A nanobody on a Streptomyces glycosyltransferase: reading an interface one mutant at a time

Glycosyltransferases attach sugars to acceptor molecules. The target here is one from Streptomyces, and the chain shown may be a single domain of it. The binder is a nanobody, whose three CDR loops do most of the touching.

Target: MKPSICLCMIVKNEAHVIGRCLASVRDLIDTWVISDTGSSDGTQQLIRAALDGIPGELHEEPWVDFGRNRTLNIRHAHAKADYLLLLDADLVIRRQGPLPRLTADSYLLRHEGATECRVRRLVRGDIAWRYEGVTHP
Starting binder: QVQLVETGGGLVQPGGSLRLSCTASGFFGEGLLTTWYRQAPGKQRELVAVIFIRYGSINYTDSVRGRFTISRDNTKNMVYLQMNSLKPEDTAVYYCNVDDDDSWGQGTQVTVSS

Predicted structure:
Amino acid sequence: MKPSICLCMIVKNEAHVIGRCLASVRDLIDTWVISDTGSSDGTQQLIRAALDGIPGELHEEPWVDFGRNRTLNIRHAHAKADYLLLLDADLVIRRQGPLPRLTADSYLLRHEGATECRVRRLVRGDIAWRYEGVTHP
Amino acid sequence: QVQLVETGGGLVQPGGSLRLSCTASGFFGEGLLTTWYRQAPGKQRELVAVIFIRYGSINYTDSVRGRFTISRDNTKNMVYLQMNSLKPEDTAVYYCNVDDDDSWGQGTQVTVSS
């Protein structure tokens, strides 16, 4: 059977991009955990509309730094799915086919931008991941 | 190239109603979502309403909830904003946006004054 996926995001004032981001992953995910660190531009309303009908959690928490906030976000999502998808609000997921059978502890996804790189964005949900310091692309 | 045209604005007394329309021409890709924003003089553009096309889910900013209704005509690929019980604080230029695109139309002016 296909493994379950939990979307994990940290957001603040992303109303201008988050709608298309969430629309691009809605059919891929089974649940979601999003941490909002202080939006006042309608970001939360967009999240709730985009993910209506999918079980999930919206957490409001203060910003500290990227590593601590990402670790807390991942802790909220611990064991909620077979895999966690770590996604930034300004990205759009493009799938080239059905997901392969997922067996590794983590996967790198191709990031297409000014420079191409691969970023670890799909990680096993039952491992207690943490981030140390500021995460760089 | 997508071209957005907002229509339906005007001058109306408090308590009145207007219906705004959002029309997109040119290539209209997936049409994932349509949003309405508004901008009053000296203020930042703010979210008013959103509709996600495939699933039909809708939300509003708190200040318009219960007074405004966003809807879609599936056959004409048009999105509407029905604005009832209008207040002076609703005075703004109203813009629609499709799929969070960077392109914006000229907007339509809504003026609510006694």

Residues are numbered sequentially along each chain, not by an antibody scheme. The site poses a mixed chemical problem. Target residues Gly19, Ala23, Ala49 and Ala50 offer small, shallow surfaces and Leu46 a greasy one, while Arg20 and Arg26 bring positive charge and His16 sits in a nearby loop. A binder must cover the nonpolar patches without mishandling the charged ones. In the starting model, CDR1 and CDR2 lay over the small residues and Leu46, and CDR3, rich in aspartate, faced His16 and Arg20. All structures, and every gain, loss or tie below, are computed estimates, not measurements.

1. With Phe52 to Leu and Asp100 to Ile in place, the mutant was predicted to underperform the current lead, here the starting design, by a wide margin. Phe52, in CDR2, had covered target Gly19, Ala49 and Ala50. Asp100, in CDR3, had packed against His16, Val17 and Arg20 and hydrogen-bonded to the backbone of Gly19 and Arg20. The model placed neither new side chain reliably. One possible reason is that leucine is smaller than phenylalanine and has no aromatic ring, but the two substitutions cannot be separated.

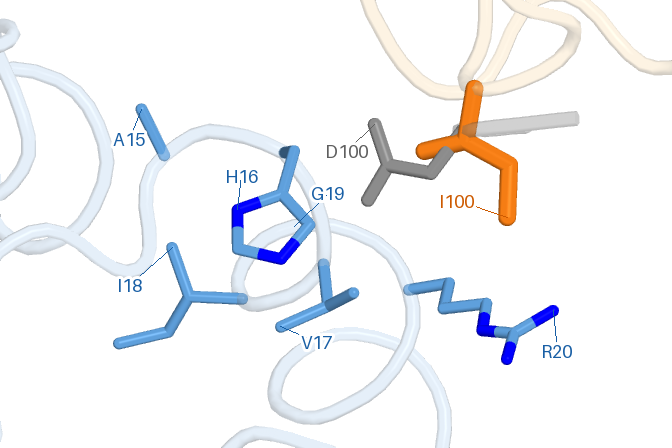
Asp100 to Ile near target residues His16, Gly19 and Arg20, with the old side chain in gray, the new one in orange and the target's residues in blue. Only one of the repeated predictions is pictured each time, with dashes for its possible hydrogen bonds; the text counts only contacts that most of the models share.

2. The predicted verdict on Phe52 to Tyr and Asp99 to Glu was strongly reduced binding. The starting design remained the lead. Phe52 had the contacts just described, while Asp99, in CDR3, had only grazed target Arg20. Again, no dependable placement emerged for either new residue. Tyrosine keeps the ring but adds a polar hydroxyl, which may suit the alanine surface poorly; glutamate keeps the charge on a longer side chain. Either could have contributed.

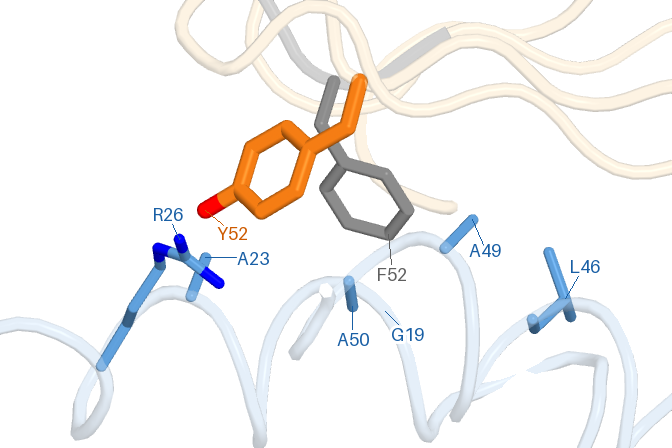
Phe52 to Tyr beside target residues Gly19, Leu46, Ala49 and Ala50.

3. Next came the mutant carrying Leu32 to Ile and Ser57 to Gly, which was predicted to outperform the current lead in binding the target. It became the new lead. In CDR1, Leu32 had packed on target Ala23; Ile32 only brushed Ala23 and Arg20. In CDR2, Ser57 had packed on Ala49 and hydrogen-bonded to its backbone; Gly57 made only light contact with Ala49 and Asp52. The binder's Arg54 lost its salt bridge with target Asp27, and Tyr55 its hydrogen bond there, while the backbone of Asp99 gained a hydrogen bond to Arg20. On balance, these contacts do not explain the gain.

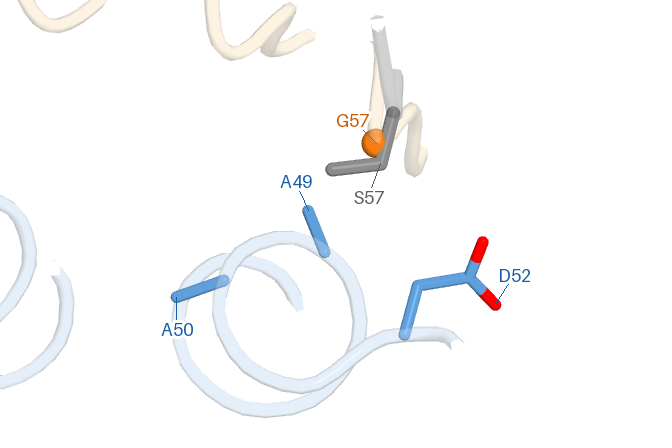
Ser57 to Gly near target residues Ala49, Ala50 and Asp52.

4. Following Tyr55 to Ile and Asp99 to Tyr, predicted binding to the target was greatly reduced. The mutant was dropped. In CDR2, Ile55 still packed on target Arg26, as Tyr55 had. In CDR3, Tyr99 merely skimmed His16 and Arg20, without the backbone hydrogen bond to Arg20 that Asp99 had made. Replacing an acidic residue with a neutral one beside an arginine may have hurt, though the loss of the aromatic ring at 55 could also matter.

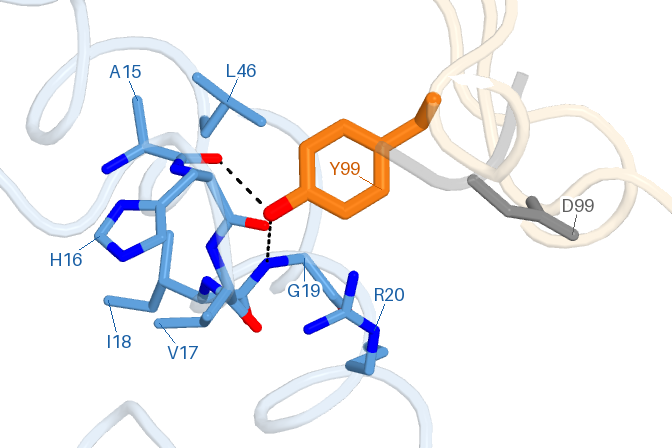
Asp99 to Tyr near target residues His16, Gly19 and Arg20.

5. Gly57 to Asn with Asp100 to Thr vs. the current lead: predicted weaker. The lead stayed as it was. Asn57 packed on target Ala49 and Asp52 and hydrogen-bonded to the backbone of Ala49, where Gly57 had made only light contact. Thr100 kept the packing on His16 and added hydrogen bonds to the His16 backbone and to Arg20. Even the Arg54 and Tyr55 contacts with Asp27 returned. The mutant therefore showed more contacts yet ranked lower, and the contacts do not say why.

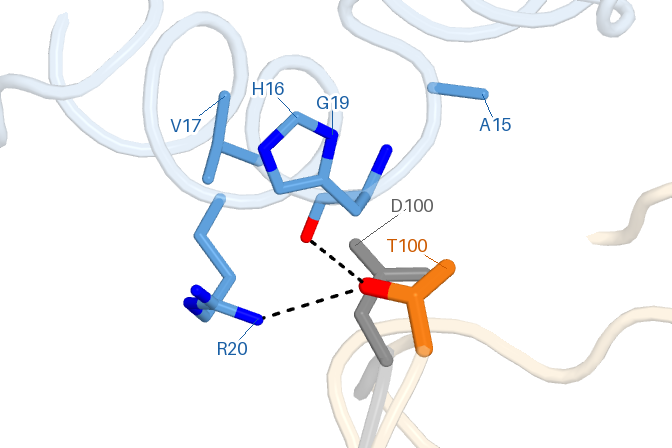
Asp100 to Thr near target residues His16, Val17 and Arg20.

6. With Val50 to Arg and Phe52 to Tyr in place, the mutant was predicted to fall far short of the current lead, which was retained. Both positions are in CDR2. Val50 had packed on target Leu46, and Phe52 on Gly19, Ala49 and Ala50. The new side chains could not be placed with confidence. A long, charged arginine is probably a poor partner for a leucine, but Tyr52 had also been part of an earlier weak mutant.

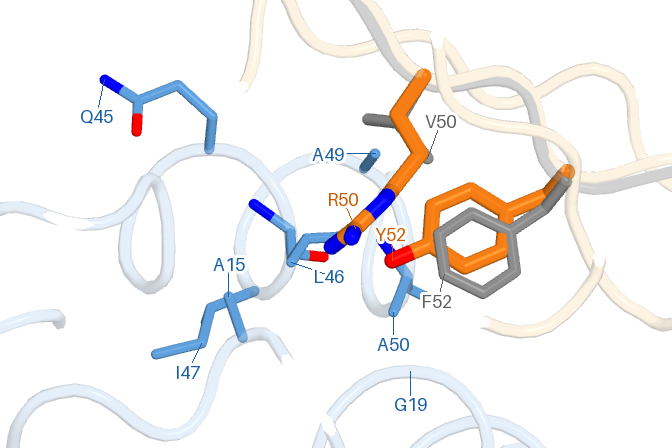
Phe52 to Tyr and Val50 to Arg, laid onto the earlier design's pose, near target residues Gly19, Leu46, Ala49 and Ala50.

7. The predicted verdict on Asn59 to Leu and Asp100 to Trp was much reduced binding, and the lead did not change. Asn59, in CDR2, had packed on target Gln45, and Asp100, in CDR3, on His16. Neither replacement had a trustworthy modelled position. Leucine gives up polarity beside a polar glutamine, and tryptophan is far bulkier than aspartate; either change might be to blame.

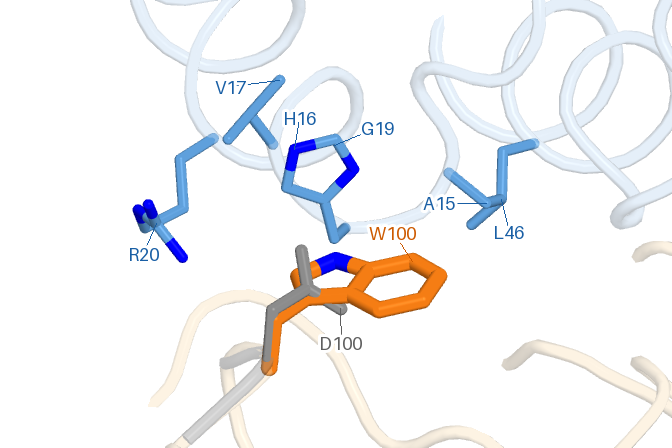
Asp100 to Trp, laid onto the earlier design's pose, near target residues His16, Gly19 and Arg20.

8. Next was the mutant carrying Leu33 to Tyr and Asp101 to Asn, which was predicted to outperform the current lead in binding the target. It took over as lead. In CDR1, Leu33 had packed on target Gly19; Tyr33 covered both Gly19 and Leu46. In CDR3, Asp101 had made no steady contact, and Asn101 only brushed Arg20. Ile32 now packed on Ala23, while Phe52 no longer packed on Gly19. The larger aromatic surface of Tyr33 is a plausible source of the gain, although Asn101 was not tested apart from it.

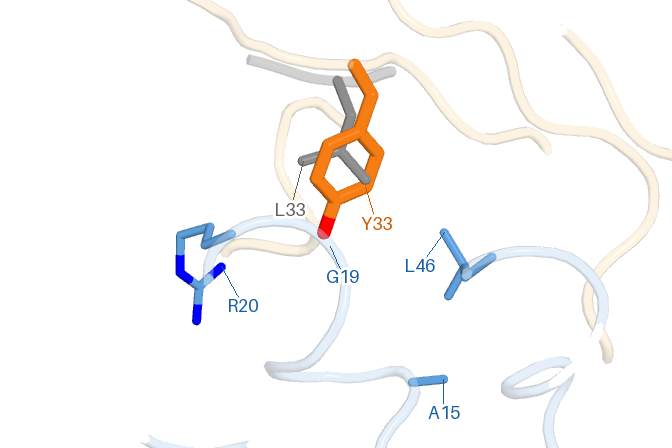
Leu33 to Tyr near target residues Gly19, Arg20 and Leu46.

9. Following Val50 to Asn and Asp99 to Gly, predicted binding to the target was sharply reduced. The lead was kept. Val50 had packed on target Leu46; Asp99 had packed on Arg20 and hydrogen-bonded to it through its backbone. The model gave no reliable position for either new residue. Asparagine is polar where Leu46 is greasy, and glycine removes the acidic side chain facing Arg20, so both changes are suspects.

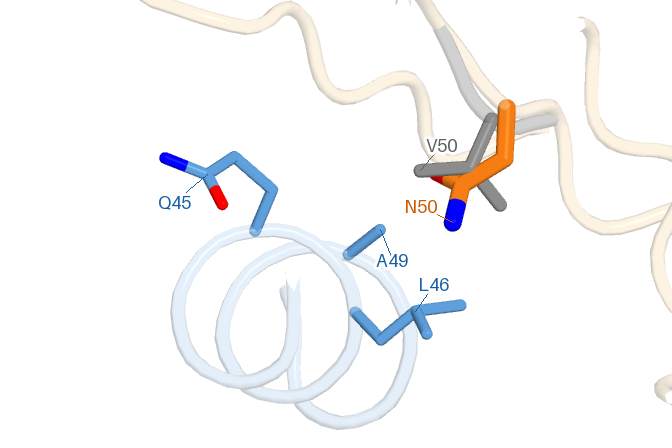
Val50 to Asn, laid onto the earlier design's pose, near target residues Gln45, Leu46 and Ala49.

10. Phe52 to Leu with Ile58 to Tyr vs. the current lead: predicted much weaker. The mutant was not carried forward. Phe52 had packed on target Ala49 and Ala50, and Ile58, also in CDR2, had lightly touched Ala49. Neither replacement settled into a confident position. The loss of the aromatic ring at 52 may again have mattered, but the bulkier Tyr58 could have contributed.

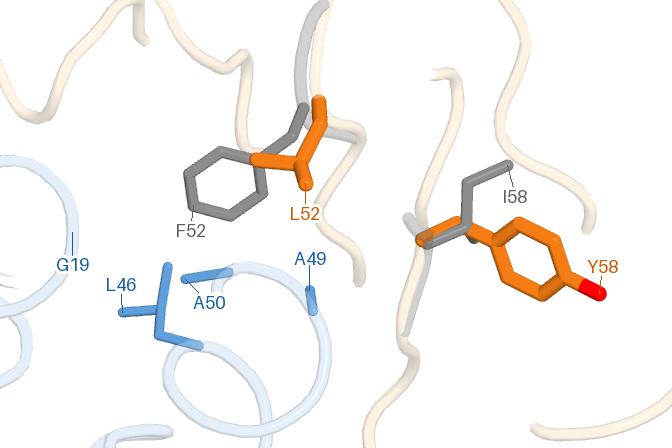
Phe52 to Leu and Ile58 to Tyr, laid onto the earlier design's pose, near target residues Leu46, Ala49 and Ala50.

11. With Thr34 to Met and Asp100 to Gly in place, the mutant was predicted to roughly match the current lead, which was left unchanged. Residue 34, in CDR1, had no steady target contact before or after. Asp100 had packed on target His16; Gly100 only skimmed His16 and Arg20, and Ile32 stopped packing on Ala23. The result suggests that a very small residue can be tolerated at 100, unless Met34 offset a cost.

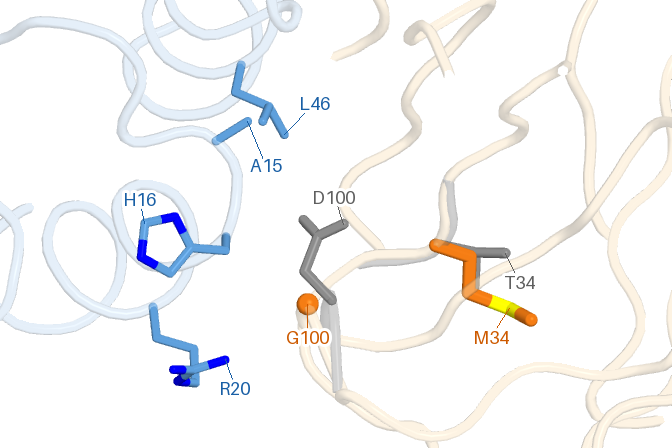
Asp100 to Gly and Thr34 to Met near target residues His16, Arg20 and Leu46.

12. The predicted verdict on Tyr33 to Asp and Asp99 to Gln was severely reduced binding. The lead held its place. Tyr33 had packed on target Gly19 and Leu46, whereas Asp33 just grazed Leu46. Gln99 touched Gly19 and Arg20 only lightly, without the backbone hydrogen bond Asp99 had made to Arg20. Phe52 gained packing on Gly19 and Leu46, which evidently did not compensate. A small, charged residue in place of an aromatic one is a likely part of the problem.

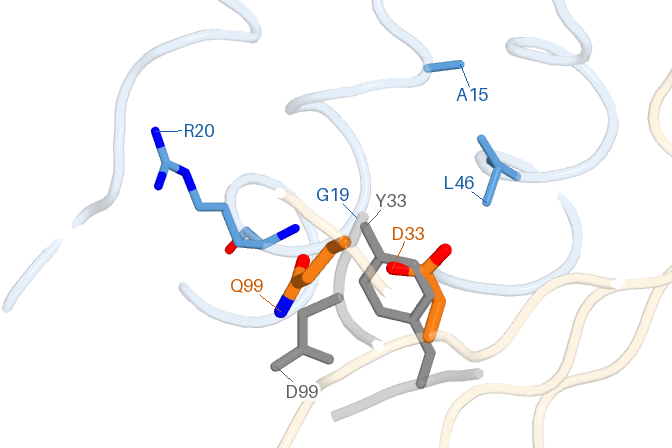
Asp99 to Gln and Tyr33 to Asp near target residues Gly19, Arg20 and Leu46.

13. Next was the mutant carrying Phe52 to Leu and Asp100 to Gln, which was predicted to underperform the current lead badly in binding the target. It was set aside. This time Leu52 was placed, and it packed on target Ala49 and Ala50 just as Phe52 had. Gln100 packed on Ala15 and His16, and Tyr33 gained a hydrogen bond to the backbone of Ala15. Asp99 lost its backbone hydrogen bond to Arg20. The contacts do not clearly account for so large a drop.

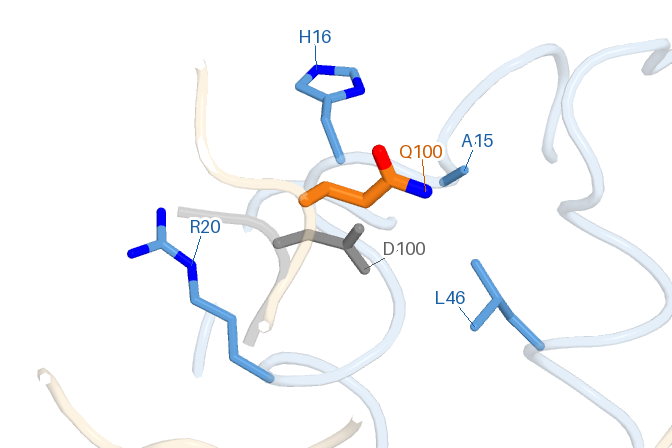
Asp100 to Gln near target residues Ala15, His16 and Arg20.

14. Following Tyr33 to Phe and Gly57 to Thr, predicted binding to the target was reduced. The lead stood. Phe33 packed on target Gly19 and Arg20 but no longer on Leu46. Thr57 hydrogen-bonded to the backbone of Ala49 through its side chain and packed on Asp52, replacing the backbone-to-backbone hydrogen bond Gly57 had made with Ala49. Arg54 and Tyr55 also regained their contacts with Asp27. Thr57 is bulkier than glycine, which may have been costly, but Phe33 shares the suspicion.

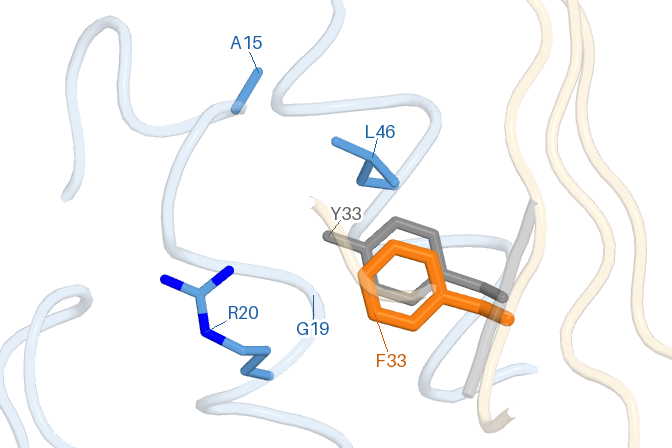
Tyr33 to Phe near target residues Gly19, Arg20 and Leu46.

15. Gly56 to Ser with Gly57 to Pro vs. the current lead: predicted far weaker. The lead was unchanged. Gly56 had lightly touched target Arg26, Ala49, Ala50 and Asp52, and Gly57 had held its backbone hydrogen bond with Ala49. Neither new residue could be placed confidently. Both substitutions add bulk to a stretch of CDR2 that lies close to the target, a reasonable though unproven explanation.

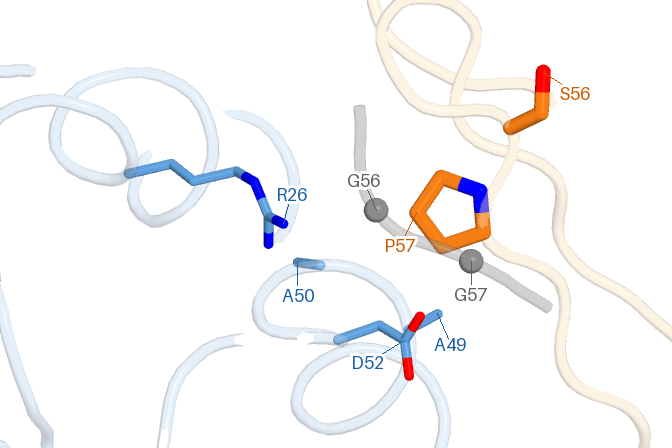
Gly57 to Pro and Gly56 to Ser near target residues Arg26, Ala49, Ala50 and Asp52.

16. With Tyr33 to Trp and Tyr55 to Phe in place, the mutant was predicted to perform about as well as the current lead, and it did not replace it. Trp33 packed on target Gly19, Arg20 and Leu46; Phe55 packed on Arg26 and Ala50. The backbone hydrogen bonds from Gly57 to Ala49 and from Asp99 to Arg20 were lost, while Phe52 regained packing on Gly19. Both substitutions kept an aromatic ring, which may be why little changed overall.

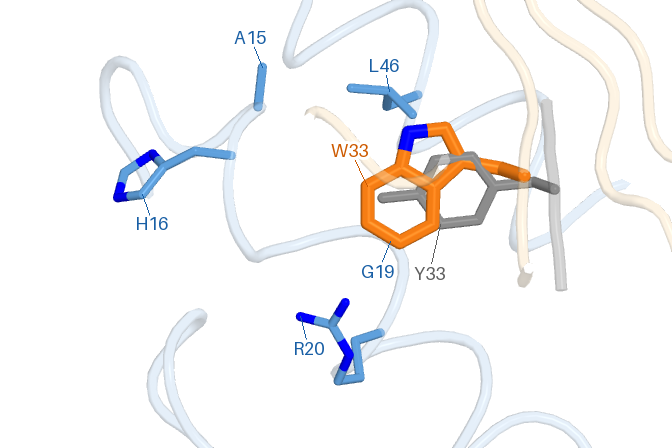
Tyr33 to Trp near target residues Gly19, Arg20 and Leu46.

The best design overall was therefore the mutant with Ile32, Tyr33, Gly57 and Asn101, predicted to bind far better than the starting design.

Final binder: QVQLVETGGGLVQPGGSLRLSCTASGFFGEGIYTTWYRQAPGKQRELVAVIFIRYGGINYTDSVRGRFTISRDNTKNMVYLQMNSLKPEDTAVYYCNVDDNDSWGQGTQVTVSS

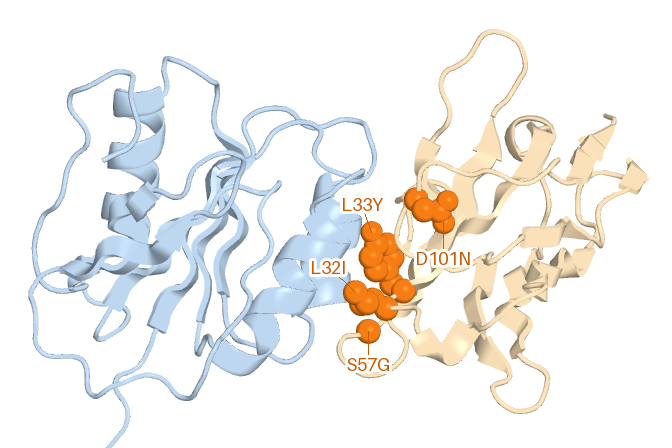
The whole final complex, with the target in pale blue, the binder in pale orange and the side chains that differ from the start as orange spheres.

What does this target want from a binder? The predictions favor an aromatic residue at 33, over Gly19 and Leu46: Tyr served well, Trp about equally, and Asp appeared in a much weaker mutant. They favor Phe at 52, against Ala49 and Ala50, since every mutant with Leu or Tyr there fell far behind, though always alongside a second substitution. Val50 suits Leu46 better than the polar Arg or Asn appeared to, with the same caution.

Glycine looks best at 57, where Asn, Thr and Pro all came with losses. At 99, facing Arg20, Asp is the safest choice; Glu, Tyr, Gly and Gln each appeared in much weaker mutants. Position 100 seems to tolerate Gly but not larger residues. At 55, over Arg26, Tyr or Phe is favored over Ile, and Asn59 is best left alone beside Gln45.

Finally, counting contacts is a poor guide here. Contacts with Asp27 disappeared in a better mutant and returned in two weaker ones. The predictions favor well-matched aromatic and nonpolar packing, a slim CDR2 turn and a preserved Asp99 over extra hydrogen bonds gained at the cost of bulk.